A phenylalanine in a helix of thioredoxin from Bacillaceae, together with nearby isoleucines, gave a hydrophobic character to the site addressed by this antibody Fv. Thioredoxins are small proteins that catalyse thiol–disulfide exchange. All structures and effects on binding described here were computed, and none was measured in an experiment.

Target sequence: MIDLSKEDIARFISTEKTGLIYFYTPICGTCQMASKMLEVVAQLTPTIKIGKADLNYMPELAKQFEVISVPCLLIIKDGVIVEKVFAFHSVLFLQDKVNQHLL

Starting Fv sequence: VH: QVQLQESGPGLVKPSETLSLTCTVSGGSVSSSSFYWGWIRQPPGKGLEWIGSINSGGSADYNPSLKSRVTISVDTSKNQFSLKMNSMTAADTAVYYCARLRQIIRLLSSGPPAGLFDYWGQGTLVTVSS VL: QSALTQPPSVSGAPGQRVAISCTGSSADTEGLDDVHWYQQLPRTAPKLLIYGGSNRASGVPDRFSGSQSGTSASLVITGLQPEDEADYFCQSVDLRLNAQVFGTGTKVTVL

Residues were numbered sequentially along each chain, not by an antibody convention. In the starting model, heavy CDR-H3 lay against target F65, I13 and neighbouring residues, and made backbone hydrogen bonds with target G79 and I81. Heavy CDR-H1 and CDR-H2 reached target K84 and E66, while the light chain met target D78 and V80. Each mutant was built on the best design so far and compared with it.

The first mutant was heavy I104W, in CDR-H3. The isoleucine had rested among target I13, F65, I76, G79 and I81, with a backbone hydrogen bond to G79. In the prediction, this mutation seemed highly unfavorable to binding. No reliable bound arrangement emerged, so new contacts could not be assigned. The indole ring was probably too large for the hydrophobic pocket that had held isoleucine.

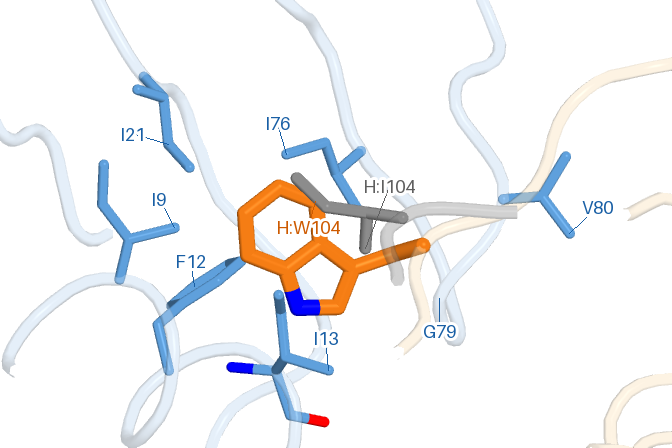
Heavy I104W, overlaid on the earlier pose near target F12, I13, I76 and G79, with the old side chain in gray, the new one in orange and target residues in blue. The close-ups each come from a single predicted structure, whose polar contacts are dashed; the description keeps to bonds found in a majority of the models.

Heavy L107P replaced a CDR-H3 leucine that only grazed target Q64. The predicted result was much poorer binding, and the Fv could not be placed on the target with confidence. Because the leucine had contributed so little contact, the cause more likely lay in the backbone. Proline restricts the main chain and lacks an amide hydrogen, either of which could have disturbed the loop.

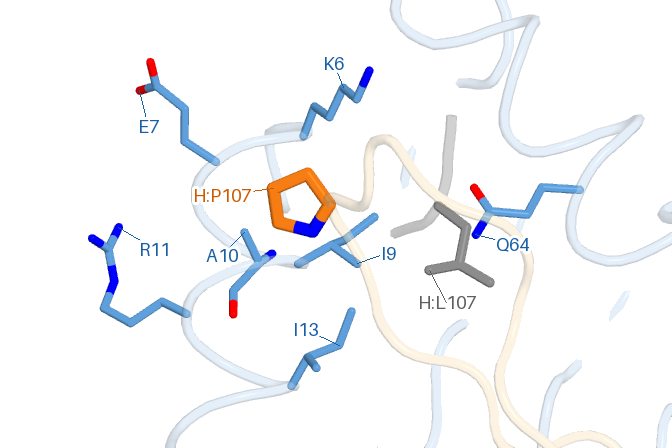
Heavy L107P, overlaid on the earlier pose near target A10, I13 and Q64.

Heavy R105E reversed the charge of a CDR-H3 residue whose backbone hydrogen-bonded to target Q64. Swapped into the best design so far, it severely impaired modelled binding and left no trustworthy complex. The contacts did not explain this, since glutamate could in principle make the same backbone bond. A negative charge may have suited neither the loop nor a site bearing the acidic target residues E66 and D78.

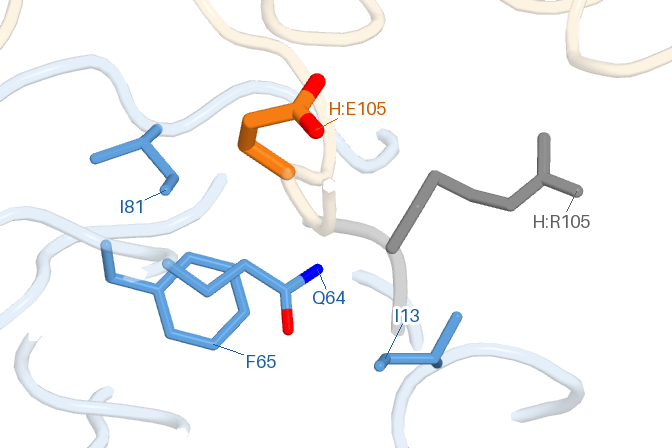
Heavy R105E, overlaid on the earlier pose near target Q64, F65 and I81.

Light V93L enlarged a CDR-L3 residue that had no consistent contact with the target. The model suggested that this mutation made the Fv a stronger binder, and it was carried forward. The leucine did not engage the target either, but heavy I103 now lay against target V80. The effect was presumably indirect, perhaps a small change in how the light chain supported CDR-H3.

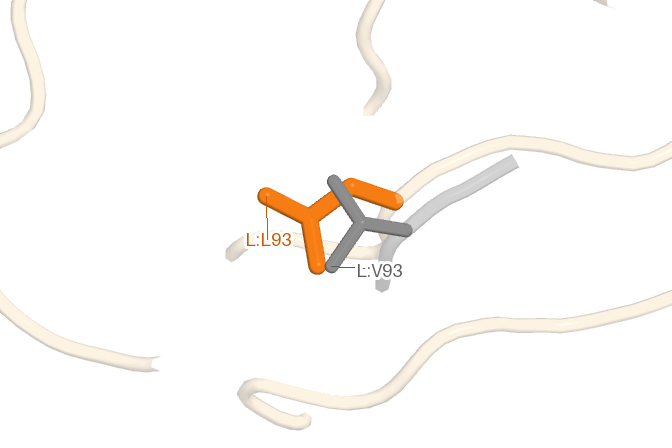
Light V93L, with no target residue close enough to be drawn.

Heavy L107N put a polar side chain on a residue that, in the best design so far, made a backbone hydrogen bond to target Q64. The mutation appeared inconsequential for predicted binding, and leucine was retained. Asparagine preserved the hydrogen bond. Taken with the proline mutant, this suggested that backbone geometry mattered more here than side-chain hydrophobicity.

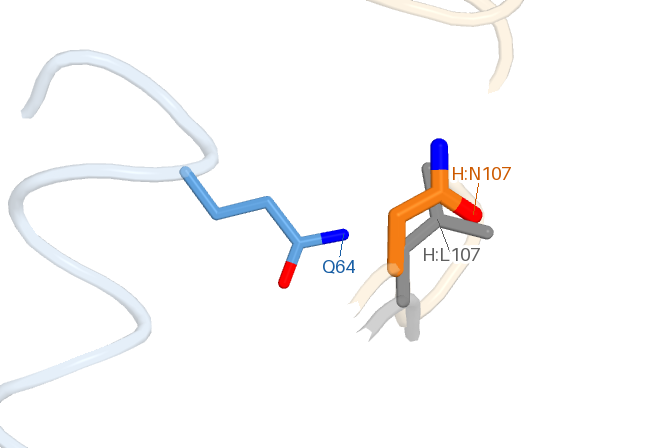
Heavy L107N beside target Q64.

Heavy I104L exchanged the isoleucine among target I13, F65, I76, G79 and I81 for its isomer. The computed verdict was improved binding, and the mutation was kept. Leucine reached target F12 and no longer packed against G79, although it preserved the backbone bond to that residue and the other hydrophobic contacts. Heavy R101 also came to rest against target V82. Moving the branch point one carbon outward probably fitted the pocket better without adding volume.

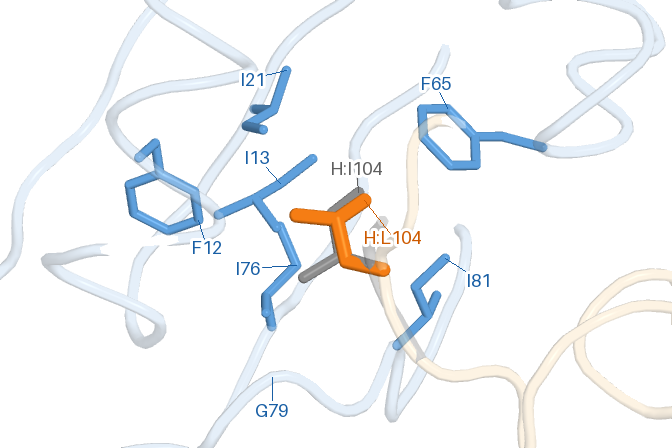
Heavy I104L among target F12, I13, F65, I76 and I81.

Heavy I103M altered the adjacent CDR-H3 residue, which lay against target V80. Introduced into the best design so far, it boosted predicted binding and was adopted. Methionine covered target G79 as well as V80. Its flexible, unbranched chain may have settled more comfortably on this surface, where glycine offers no side chain to obstruct it.

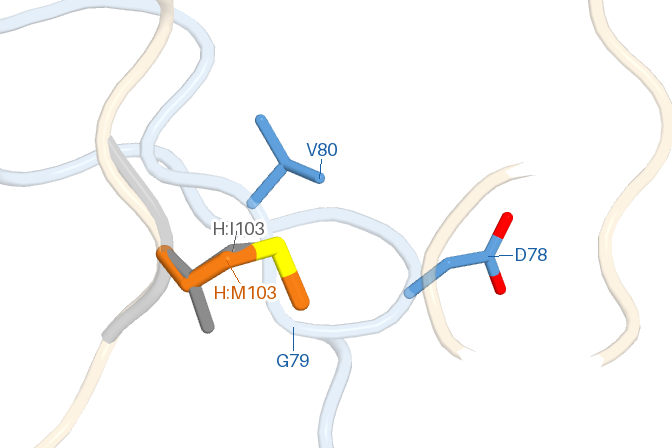
Heavy I103M beside target D78, G79 and V80.

Heavy L104F placed an aromatic ring where leucine had touched target F12, I13, F65, I76 and I81. According to the model, this rendered the Fv far less able to bind, and no dependable pose was found. As with tryptophan, the likely difficulty was a rigid, bulky ring in a space suited to an aliphatic chain. Crowding could also have pulled the backbone away from its hydrogen bond with target G79.

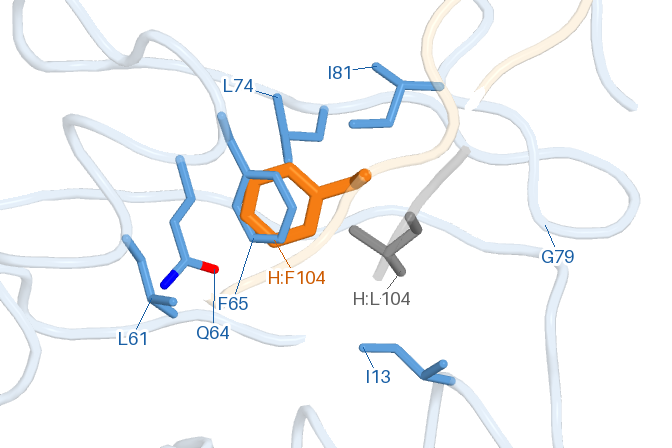
Heavy L104F, overlaid on the earlier pose near target I13, F65, L74 and I81.

Heavy L104A shortened the same pocket-filling leucine to a methyl group. This seemed unfavorable to predicted binding, though less drastically than the aromatic mutations. Alanine kept the backbone bond to target G79 and still touched I13, I76 and I81, but lost F12 and F65. An underfilled pocket apparently weakened the interface while leaving the pose intact.

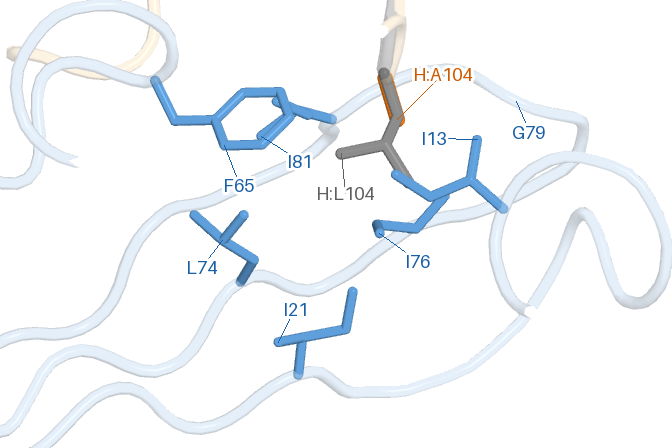
Heavy L104A among target I13, F65, I76 and I81.

Heavy S32P/N54S/G56Y changed CDR-H1 and CDR-H2 together. Heavy S32 had made a backbone hydrogen bond to target K84, heavy N54 had both hydrogen-bonded to and rested on target E66, and heavy G56 had no persistent contact. The net prediction was improved binding, and all three mutations were carried forward.

Proline kept the bond to target K84 and added contact with F86, serine kept only the hydrogen bond to E66, and tyrosine lay across E66 and I68. Elsewhere, heavy L106 gained contact with target K6, and heavy Y35 lost its hydrogen bond to target E66. Burial of additional nonpolar surface was a plausible reason for the gain, but no single mutation could be credited.

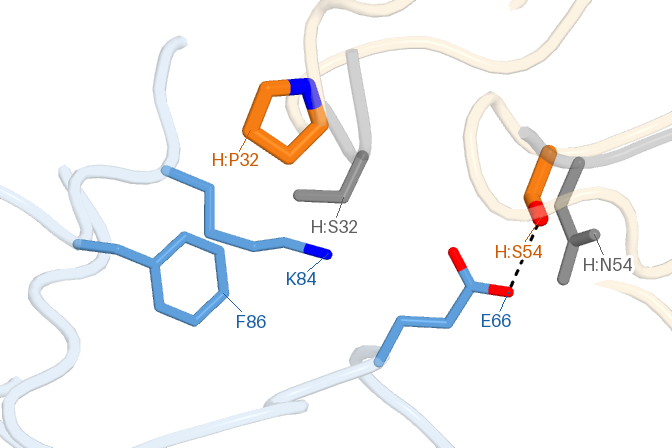
Heavy S32P and N54S near target E66, K84 and F86.

Heavy P32R/S54N/M103I replaced the proline at target K84 and F86, the serine bonded to target E66, and the methionine on target G79 and V80. Applied to the best design so far, the combination impaired computed binding and was discarded. Arginine kept the proline's contacts and added target I68, asparagine regained packing on E66, and isoleucine touched both G79 and V80. Heavy Y35 recovered its bond to target E66, whereas heavy L115 lost contact with target V80.

These contacts did not readily account for the decline. Undoing the favorable methionine mutation may have contributed, but the effects were not separable. Because isoleucine also reached target G79 here, that contact alone was unlikely to explain the earlier advantage of methionine.

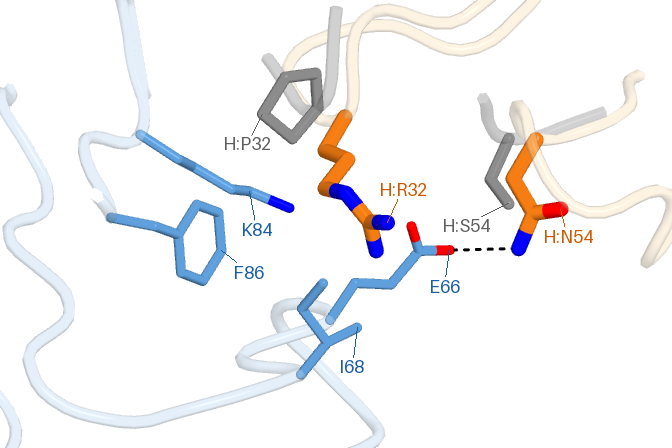
Heavy P32R and S54N near target E66, I68, K84 and F86.

Heavy L106K introduced a charge at a CDR-H3 leucine that lay against target K6, A10, I13, L61 and F65. The model indicated that this made the Fv a much weaker binder. Lysine lost all of that packing and made only a backbone hydrogen bond to target Q64. Heavy L107 gave up its own bond to Q64 and moved onto target L61. The loop had apparently rearranged, probably because burying a charge on this hydrophobic helical surface, close to target K6, was costly.

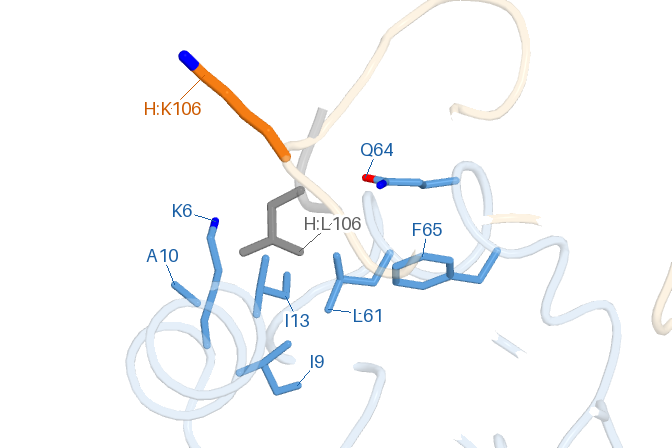
Heavy L106K near target K6, A10, I13, L61 and F65.

Heavy R101S removed a CDR-H3 arginine that rested on target V80 and hydrogen-bonded to the backbone of V82. The mutation seemed to have little consequence for predicted binding and was not adopted. Serine only brushed target V80, and the contacts of heavy Q102 with target F65 and heavy L106 with target K6 also disappeared. These interactions were presumably worth little on balance, as can happen when a flexible, charged side chain must shed water to make its contacts.

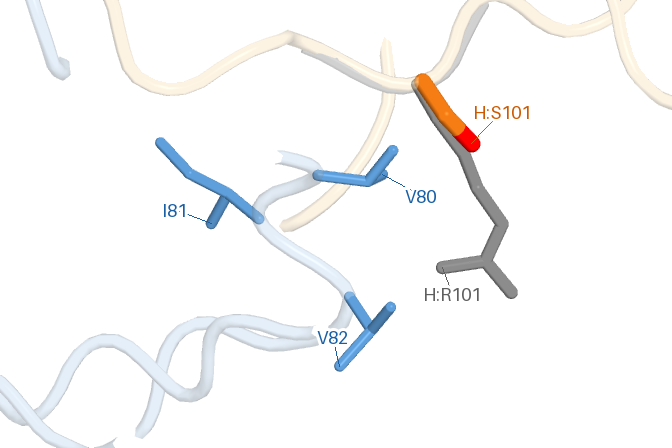
Heavy R101S beside target V80, I81 and V82.

Light Y51H changed a framework tyrosine that hydrogen-bonded to target D78 and lay against D78 and V80. In the calculation, binding was essentially unaffected, and tyrosine was retained. The shorter histidine lost the hydrogen bond and made only glancing contact with either residue. This edge of the interface probably contributed little, with water able to satisfy the aspartate instead.

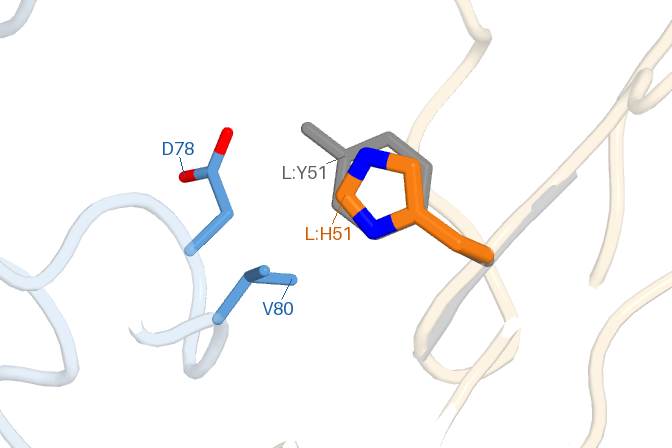
Light Y51H beside target D78 and V80.

Light N55H altered a CDR-L2 asparagine that rested on target D78. Placed in the best design so far, it did not appreciably alter modelled binding and was not kept. Histidine maintained the contact with target D78, while heavy L106 lost its contact with target K6. The two polar side chains appeared interchangeable at this peripheral position.

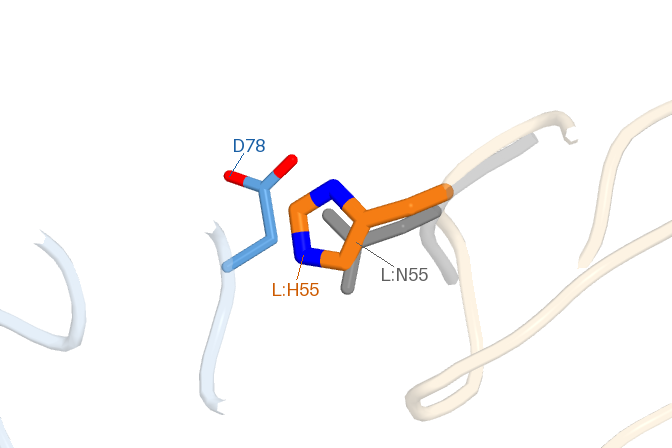
Light N55H beside target D78.

The best design overall combined heavy S32P/N54S/G56Y/I103M/I104L with light V93L. It was predicted to bind far better than the starting Fv, and its interface was modelled with confidence.

Final Fv sequence: VH: QVQLQESGPGLVKPSETLSLTCTVSGGSVSSPSFYWGWIRQPPGKGLEWIGSISSYGSADYNPSLKSRVTISVDTSKNQFSLKMNSMTAADTAVYYCARLRQMLRLLSSGPPAGLFDYWGQGTLVTVSS VL: QSALTQPPSVSGAPGQRVAISCTGSSADTEGLDDVHWYQQLPRTAPKLLIYGGSNRASGVPDRFSGSQSGTSASLVITGLQPEDEADYFCQSLDLRLNAQVFGTGTKVTVL

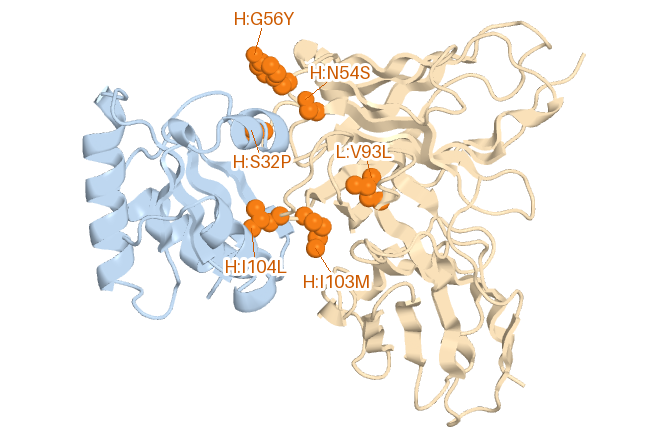
The final complex, with the target in pale blue, the Fv in pale orange and the side chains that differ from the start as orange spheres.

Overall, the predictions favored an interface carried by heavy CDR-H3. The pocket formed by target F12, I13, F65, I76 and I81 preferred a medium-sized aliphatic residue at heavy 104, with leucine best among those tried. The adjoining helical surface favored hydrophobic leucine over lysine at heavy 106, and target G79 and V80 favored methionine over isoleucine at heavy 103. Backbone hydrogen bonds to target G79, I81 and Q64 accompanied this packing. Proline, serine and tyrosine at heavy 32, 54 and 56 were favored as a set around target E66, I68 and F86, and leucine at light 93 helped without touching the target.

Heavy 101 and light 51 and 55 tolerated the polar replacements tried, as did heavy 107. The predictions argued against aromatic rings or alanine at heavy 104, glutamate at heavy 105, lysine at heavy 106 and proline at heavy 107.